Antibody substitutions against a Bdellovibrio TonB C-terminal domain

A surface that mixes hydrophobic side chains with charges of both signs poses an awkward problem: a binder has to cover the nonpolar parts without burying any charge that lacks a partner. The site considered here, on a TonB C-terminal domain-containing protein from Bdellovibrio bacteriovorus, is such a surface, and the binder is an antibody Fv. All structures and binding effects described here are computed rather than measured.

Target sequence: MDATEKATNRTLDQNQGAFKSCIQDAVKRSPGLDGRATLVWIQNEDGFVKNPRIREMNFKDPAFEDCIISKIKAMKFPPSAEDSRTKVSLELIVK

Starting Fv: VH: EVQLQQSGAELVKPGASVKLSCTASGFTLTSYDVHWVKQRPEQGLEWIGRIYPGDGDTKYDPKFQGKATITADTSSNSAYLQLSSLTSEDTAVYYCSREDDSFAIAYWGQGTLVTVSA VL: DIQMTQSPSSLSASLGGKVTITCKASQDINNFLAWYQHKPGKGPRLLIHYASTLQPGIPSRFSGSGSGRDYSFSISNLEPEDIATYYCLQEQYLETFGGGTKLEIK

The two are predicted to dock like this:
């Protein structure tokens, strides 16, 4: 796990409630859901989230998608030391 | 259905500039990165840079800084590559391409040949 | 500055055979690696993304694997249409192609 990935995970941990309400609401809408979703985004060198998307989902819930996208878009990650765009992937367990 | 149509071949003189176009059909450009790629005769593929048309954000490989300028016009559903101060090193086929929903660079134009000749 | 070292630069194989091409990144790219086929006169064709995910419509005789810095691409049961140059592309950071591998079938 490289330094960018570690910093990303730390920031996600610090915002630990960010996705929880989205997941809880999805489970309420679909009782018994055992779902997975893969979220991808770009972190620019300033640490802001660009172009977040759900890459894969094994269930259908547009409200969950909107909720997750809104939450990740509001996050800010530590600035990159590299002059580069960084793609990040996160698997979410929804149950 | 996504299609990328590139402008026609160019024959240009050293020192001039050229602007290549890439027009999308079947989708709007605003939500997907568009990339430009160079291939010199008998050489490999080289990534030039990309643009996100929704906000105009660009990134370039350092060796194309000052050589290449990438722009987009969402109203015409097009992206552009401008090459300045042309030399024989710029003789190549230039491709535009677009990312899909998984950030894979999956859609490619047919390429535009630029020939720099005195 | 990500460097991609693709090996071999060329190779020759028999119809029905198998070939393997490798790419090594100068740092961890976390499976953000794609494989392309390129034939003269055509745009590159995406075969595999995210190290191992086969694109729709691509035959299963194409495969990819690897993680971290080390990635492999294989074509089994070689066919005449596989004559092409193959490239890896890292996509986690500013995009970088490998040097390419020219495949000949004898």
């Amino acid at each position: 796990m490289d330094a960018t990935e570690k910093a990303t995970n730390r920031t996600l941990d610090q915002n630990q409630g960010a996705f929880k309400s989205c997941i809880q609401d999805a489970v309420k809408r679909s009782p018994g859901l055992d779902g997975r979703a893969t979220l991808v985004w770009i972190q620019n060198e300033d640490g802001f989230v660009k172009n977040p998307r759900i890459r894969e989902m094994n269930f259908k819930d547009p409200a969950f998608e909107d909720c997750i996208i809104s939450k990740i878009k509001a996050m800010k990650f530590p600035p990159s030391a590299e002059d580069s765009r960084t793609k990040v992937s996160l698997e979410l367990i929804v149950k | 259905e996504v299609q990328l149509q590139q402008s026609g071949a160019e024959l240009v003189k050293p020192g001039a500039s050229v602007k290549l176009s890439c027009t999308a059909s079947g989708f709007t450009l605003t939500s997907y990165d568009v990339h430009w790629v160079k291939q010199r005769p008998e050489q490999g593929l080289e990534w030039i840079g990309r643009i996100y048309p929704g906000d105009g954000d660009t990134k370039y490989d350092p060796k194309f800084q000052g050589k290449a300028t990438i722009t987009a016009d969402t109203s015409s559903n097009s992206a552009y590559l401008q090459l300045s101060s042309l030399t024989s090193e710029d003789t190549a086929v230039y491709y535009c391409s677009r990312e899909d929903d998984s950030f894979a660079i999956a859609y490619w134009g047919q390429g535009t040949l630029v020939t720099v000749s005195a | 500055d990500i460097q991609m070292t693709q090996s071999p630069s060329s190779l020759s194989a028999s119809l029905g055979g198998k070939v393997t091409i490798t790419c090594k990144a100068s740092q961890d790219i976390n499976n953000f690696l794609a494989w392309y086929q390129h034939k003269p006169g055509k745009g590159p064709r995406l075969l595999i993304h995210y190290a191992s995910t086969l694109q729709p419509g691509i035959p299963s005789r194409f495969s990819g694997s690897g993680s971290g810095r080390d990635y492999s691409f294989s074509i089994s049961n070689l066919e005449p249409e596989d004559i092409a140059t193959y490239y890896c592309l890292q996509e986690q950071y500013l995009e970088t192609f490998g040097g390419g591998t020219k495949l000949e079938i004898k």

Binder residues carry H: for the heavy chain or L: for the light chain, and target residues have no prefix. Numbering is sequential along each chain. Each mutant is made from, and compared with, the baseline, meaning the best design so far. The first baseline is the starting Fv, which cannot be placed on the target with confidence.

H:D57T+H:D101N removes negative charges from CDR-H2 and CDR-H3, where neither aspartate has a known partner. With this pair, the binder likely ranks below the baseline. Its position on the target is also uncertain, so contacts cannot explain the drop.

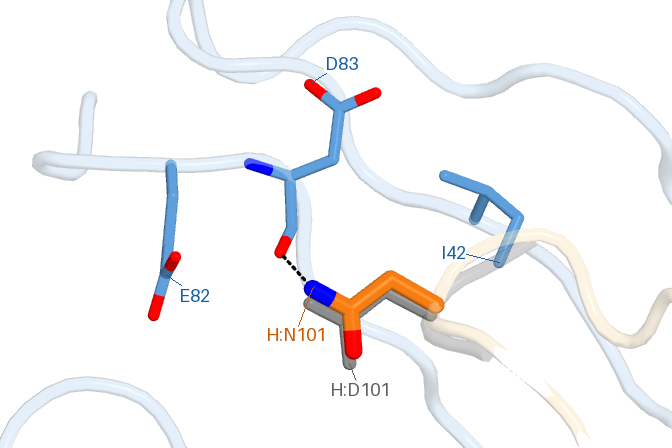
H:D101N near I42, E82 and D83, with the old binder laid onto the new pose; close-ups show the old side chain in gray, the new one in orange and target residues in blue. Dashes in these pictures mark polar contacts in a single prediction; only those that persist from model to model count as bonds in the text.

H:F103N+L:F32Y replaces two phenylalanines of unknown contacts, putting a small amide in CDR-H3 and adding a hydroxyl in CDR-L1. With these substitutions, predicted binding weakens. No reliable pose emerges, and the two effects cannot be separated.

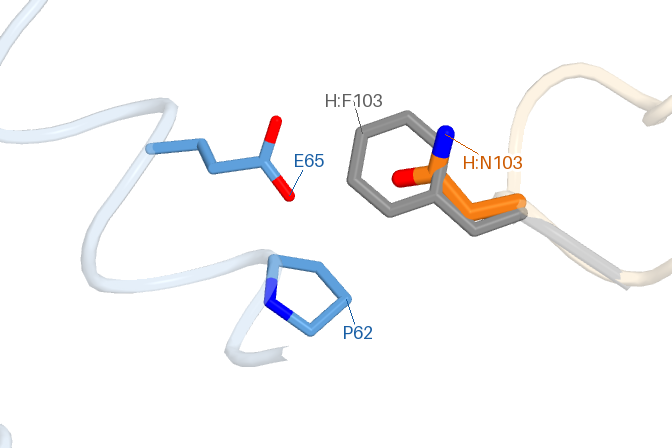
H:F103N near P62 and E65, with the old binder laid onto the new pose.

Consider L:H49M, which exchanges a framework histidine for a flexible, nonpolar methionine. It tends to leave modelled binding alone. The docking stays unresolved, and the substitution is not kept.

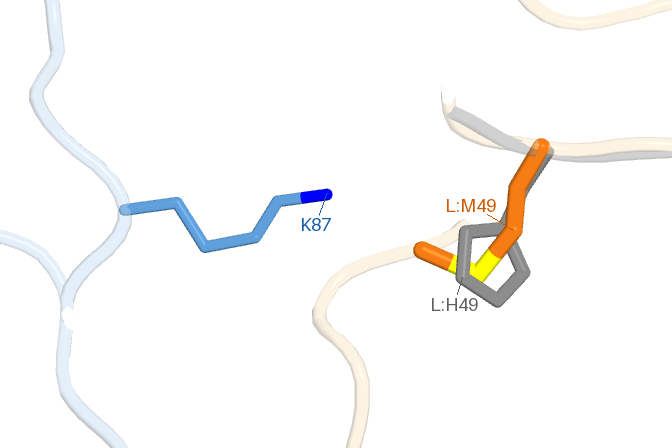
H-to-M substitution L:H49M near K87, with the old binder laid onto the new pose.

H:Y32W+L:E95R enlarges a ring in CDR-H1 and reverses a charge in CDR-L3. Assessed against the target, the mutant shows a predicted loss in affinity. Extra positive charge might be unwelcome near the target's basic residues, but no dependable structure supports that guess.

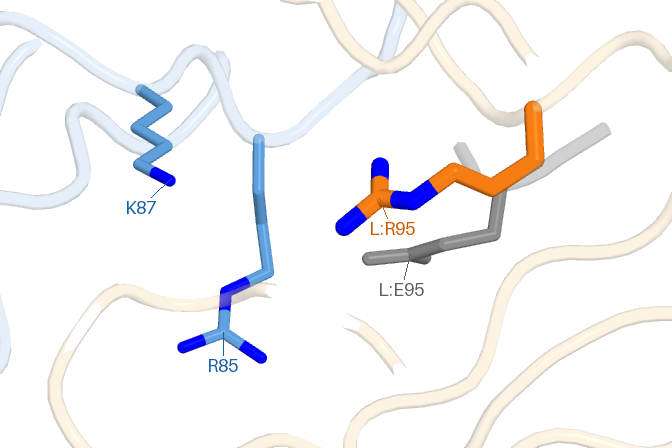
L:E95R with R85 and K87.

H:E99Y trades an acid in CDR-H3 for a bulky, neutral ring. Its computed affinity is lower than the baseline's. Either charge or size could matter, and the model is too uncertain to say which.

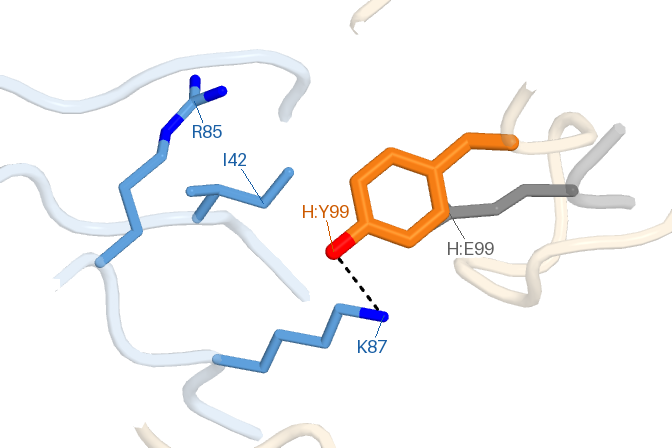
H:E99Y with I42, R85 and K87.

H:Y52R puts a long, positive side chain in place of a CDR-H2 tyrosine. With it, the binder likely falls below the baseline. Neither residue has trustworthy contacts to suggest why.

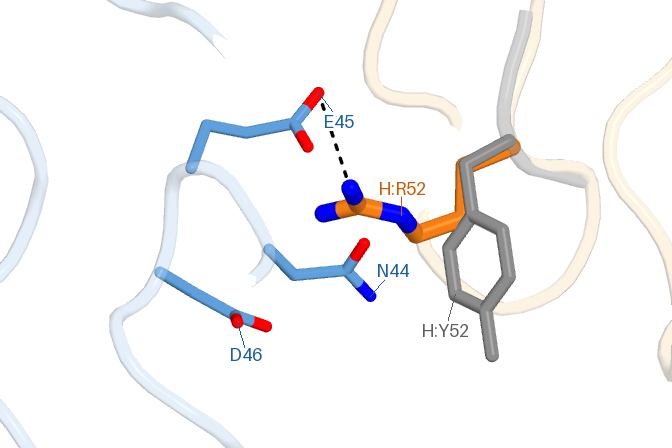
H:Y52R near N44, E45 and D46, with the old binder laid onto the new pose.

H:D55T+H:F103Y neutralizes an aspartate in CDR-H2 and adds a hydroxyl to the CDR-H3 phenylalanine. With both in place, binding is expected to weaken. The Fv still has no settled orientation, leaving the cause open.

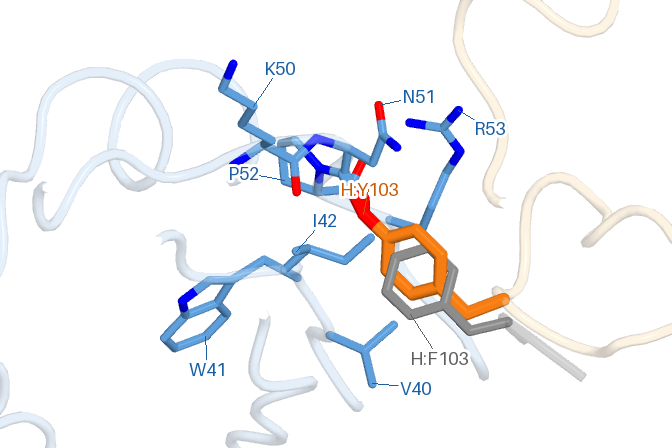
H:F103Y with V40, W41, I42 and the stretch from K50 to R53.

Consider H:Y52F+L:Y93E, which strips a hydroxyl from CDR-H2 and turns a CDR-L3 tyrosine into an acid. The pair tends to worsen predicted binding, again without a pose firm enough to interpret.

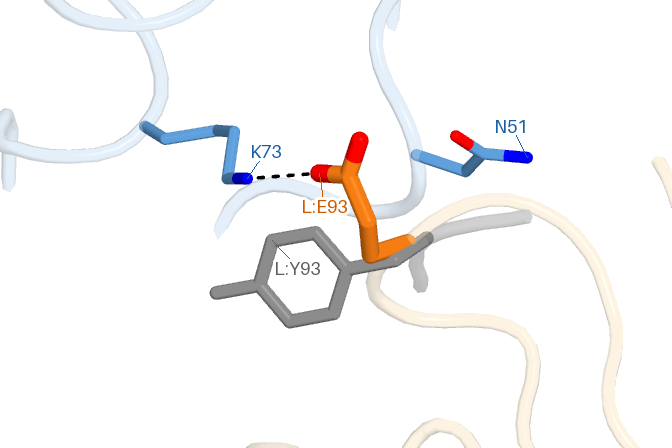
L:Y93E near N51 and K73, with the old binder laid onto the new pose.

H:D55M+L:Y50R makes the binder more positive by removing an acid from CDR-H2 and replacing a CDR-L2 ring with arginine. Modelled against the target, it loses affinity. No contacts can be assigned, and the starting Fv remains the baseline.

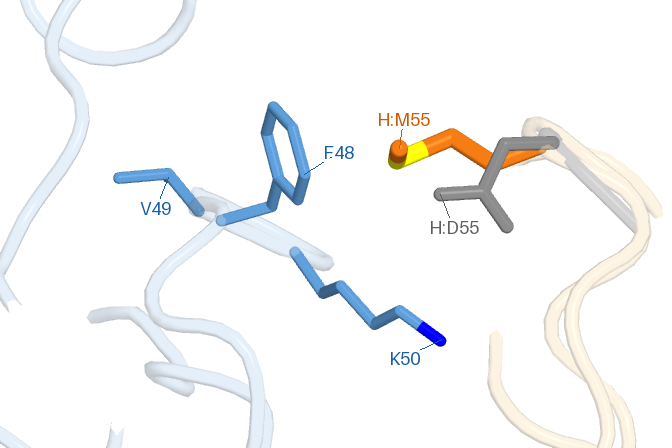
H:D55M near F48, V49 and K50, with the old binder laid onto the new pose.

H:F103L swaps the CDR-H3 phenylalanine, whose partners are unknown, for a smaller, branched hydrophobic residue. Predicted affinity is far higher than the baseline's, and this mutant becomes the baseline. The Fv now takes a definite pose, with H:L103 resting against V40, W41 and R53 and its backbone hydrogen bonding to K87. Leucine probably fits this patch of strands better than a rigid ring while keeping its nonpolar character. That would agree with the asparagine and tyrosine results, although each of those came with a second substitution.

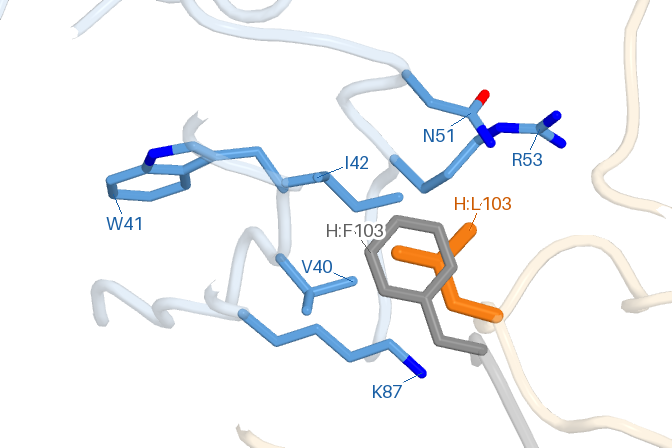
H:F103L with V40, W41, I42, N51, R53 and K87.

H:D33E+L:Y93K lengthens a CDR-H1 acid that forms a salt bridge with R85, and replaces a CDR-L3 tyrosine that hydrogen bonds to D2 and leans on T86. With this pair, the binder likely ranks above the baseline, and both are carried forward. H:E33 keeps the bridge and also reaches I42. L:K93 forms a salt bridge with D2, touches and hydrogen bonds to T86, and bonds to R85 through its backbone.

Elsewhere, H:K59 pairs with E45 and the H:S31 backbone bonds to N51, though H:D57 comes close to the like charge of E45 and H:R50 stops packing against R85. Longer reach and better charge pairing plausibly account for the gain, but neither substitution can be credited alone.

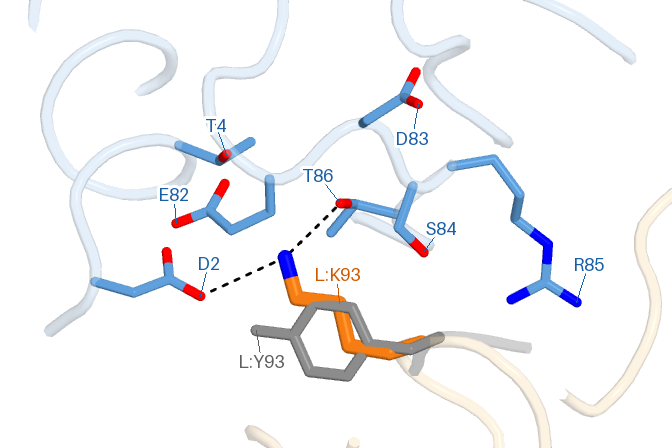
L:Y93K with D2, T4 and the stretch from E82 to T86.

L:Y50A cuts back a CDR-L2 tyrosine that lies against R55 and S89 and hydrogen bonds to S89. With alanine, modelled binding weakens, so tyrosine stays. The methyl group only grazes R55, and the pose shifts. H:E33 leaves I42 and H:S31 loses its bond to N51, while new contacts include a salt bridge from H:R50 to D83. The ring seems to help hold the Fv in position.

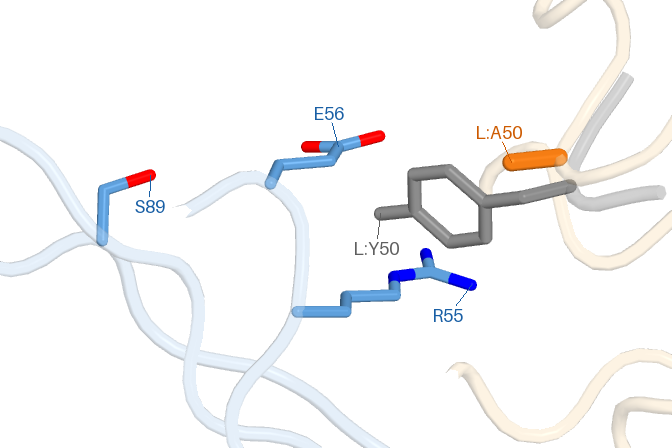
L:Y50A with R55, E56 and S89.

Consider L:N30Y+L:Q92K. In CDR-L1, L:N30 hydrogen bonds to E5; in CDR-L3, L:Q92 touches T86 and makes backbone-mediated hydrogen bonds with R85 and K87. The pair tends to improve predicted binding and joins the baseline. L:Y30 now packs against E5, on a target helix, while L:K92 forms a salt bridge with it. The lysine also keeps the bonds to the K87 backbone and bonds to T86 through its own backbone.

In the heavy chain, H:D57 trades its closeness to E45 for a salt bridge with K50, and H:S102 meets R55. L:K93 loses its hydrogen bond to T86. Better charge matching is a reasonable explanation, though each substitution's share is unknown.

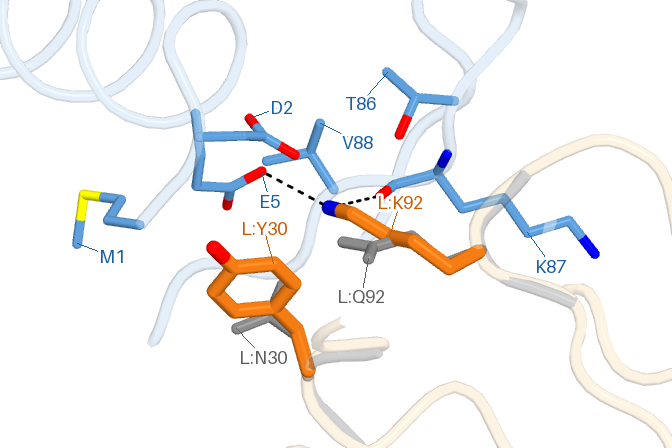
L:Q92K and L:N30Y with M1, D2, E5, T86, K87 and V88.

H:S31G+H:G54S changes a CDR-H1 serine, whose backbone now bonds to R53, and a CDR-H2 glycine with no lasting target contact. Assessed against the target, the mutant shows essentially no change in predicted affinity and is not kept. H:G31 makes the same backbone bond and H:S54 finds no stable partner, which probably explains the result. The contact between H:S102 and R55 disappears at little apparent cost.

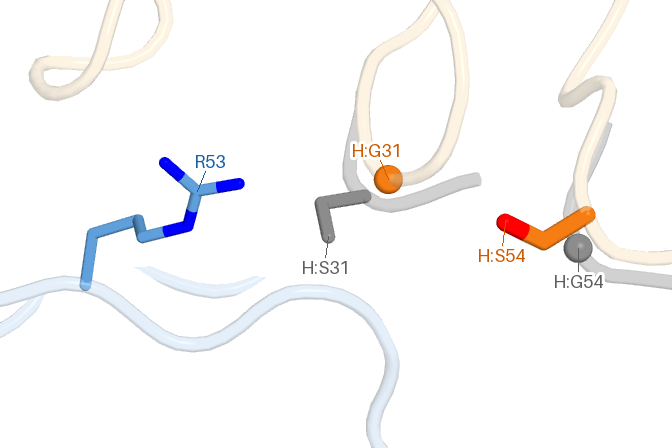
H:S31G and H:G54S with R53.

H:Y52F+L:F32L alters a tyrosine that rests on N51 and a CDR-L1 phenylalanine that covers V40, K87, V88 and S89. Computed affinity is far lower than the baseline's, and the Fv can no longer be docked reliably. Losing the broad ring over the strands is a plausible cause, but the missing heavy-chain hydroxyl may also count.

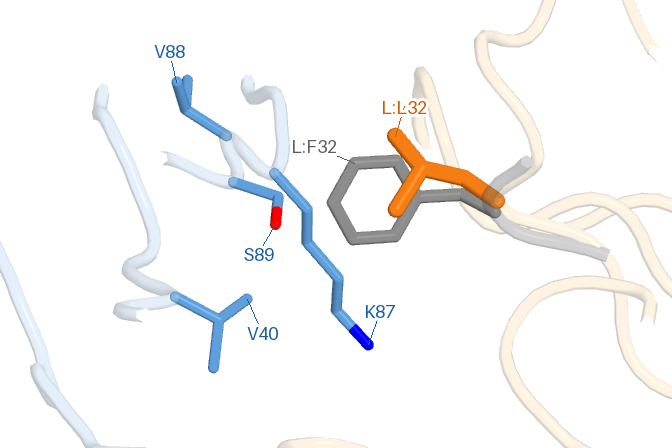
L:F32L with V40, K87, V88 and S89, the mutant laid onto the earlier design's pose.

H:D55T+L:Y50I replaces an aspartate paired with K50 and the tyrosine that contacts R55 and S89. With these substitutions, the binder likely ranks far below the baseline. No clear pose survives, so the reason must be inferred: threonine cannot form the salt bridge, and isoleucine offers neither a flat ring nor a hydroxyl for S89.

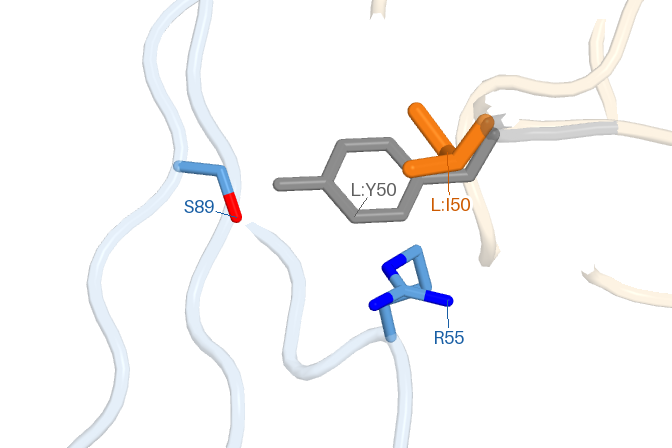
L:Y50I with R55 and S89, the mutant laid onto the earlier design's pose.

L:Y30G+L:F32L removes two CDR-L1 rings, one lying on E5 and the other across V40 and K87 to S89. With this pair, predicted binding weakens sharply. L:G30 has no persistent contact, and L:L32 reaches only K87. H:S31 also loses its bond to R53, and the L:K92 side chain its bond to the K87 backbone. Both mutants containing L:F32L fare far worse than the baseline, which suggests that the phenylalanine matters, although neither isolates it.

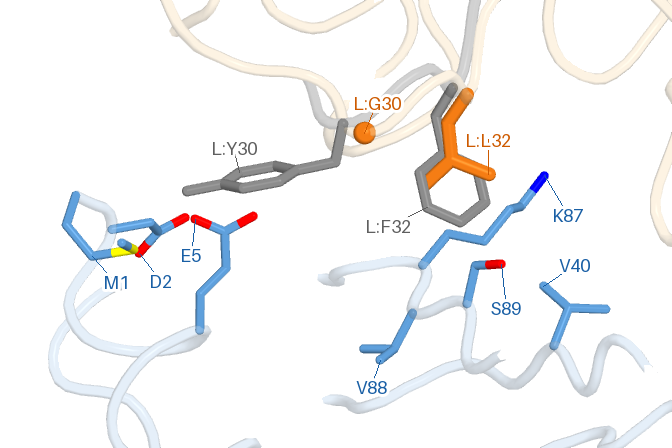
L:F32L and L:Y30G with M1, D2, E5, V40, K87, V88 and S89.

Consider H:S31G alone, at the serine whose backbone bonds to R53. It tends to leave computed binding unchanged, and the baseline stands. Glycine preserves the bond, and H:Y52 picks up a contact with K50. The serine side chain appears dispensable, presumably because the main chain makes the interaction.

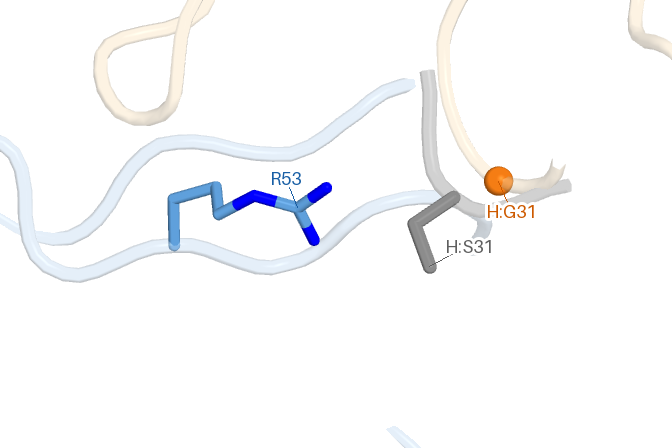
H:S31G with R53.

The best design overall is H:D33E+H:F103L+L:N30Y+L:Q92K+L:Y93K. It has a confidently modelled interface and is predicted to bind far better than the starting Fv.

Final Fv: VH: EVQLQQSGAELVKPGASVKLSCTASGFTLTSYEVHWVKQRPEQGLEWIGRIYPGDGDTKYDPKFQGKATITADTSSNSAYLQLSSLTSEDTAVYYCSREDDSLAIAYWGQGTLVTVSA VL: DIQMTQSPSSLSASLGGKVTITCKASQDIYNFLAWYQHKPGKGPRLLIHYASTLQPGIPSRFSGSGSGRDYSFSISNLEPEDIATYYCLQEKKLETFGGGTKLEIK

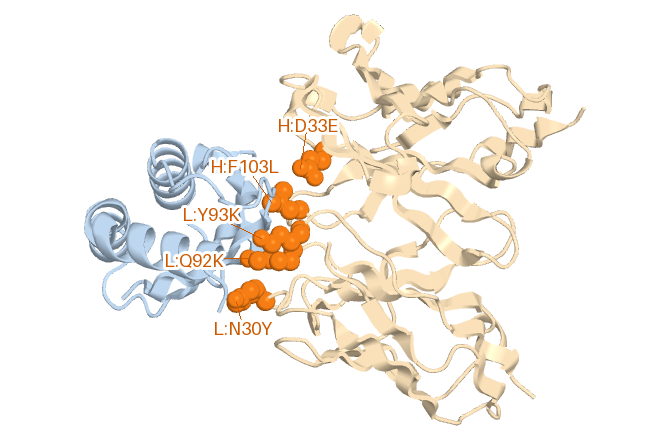
The whole final complex, with the target in pale blue, the binder in pale orange and side chains that differ from the start as orange spheres.

Against this target, the predictions favor a well-fitted hydrophobic center on the strands. The clearest preference is for leucine at H:103, which in the final design contacts V40, W41, I42 and R53. The light chain does best with aromatic residues: L:Y50 against R55 and S89 and, on the evidence of paired substitutions, L:F32 over V40 and K87 to S89 and L:Y30 on E5.

Around that center, the predictions favor charges matched locally. Acids face the target's bases, with H:E33 and L:E95 at R85, H:D55 and H:D57 at K50, H:D101 at R53, and H:E99 and L:E91 at K87. Lysines face its acids, with L:K92 at E5 and H:K59 at E45. Most of these pairs are seen in the model without being tested singly. Backbone hydrogen bonds from H:S31, H:L103, L:K92 and L:K93 add to them; the earlier bridge from L:K93 to D2 is absent from the final model.

Substitutions at H:31, H:54 and L:49 bring no predicted benefit in the mutants tried. The predictions argue against an aromatic ring at H:103, against removing the light chain's rings at L:30, L:32 and L:50, and against neutralizing or reversing the acids that face the target's lysines and arginines.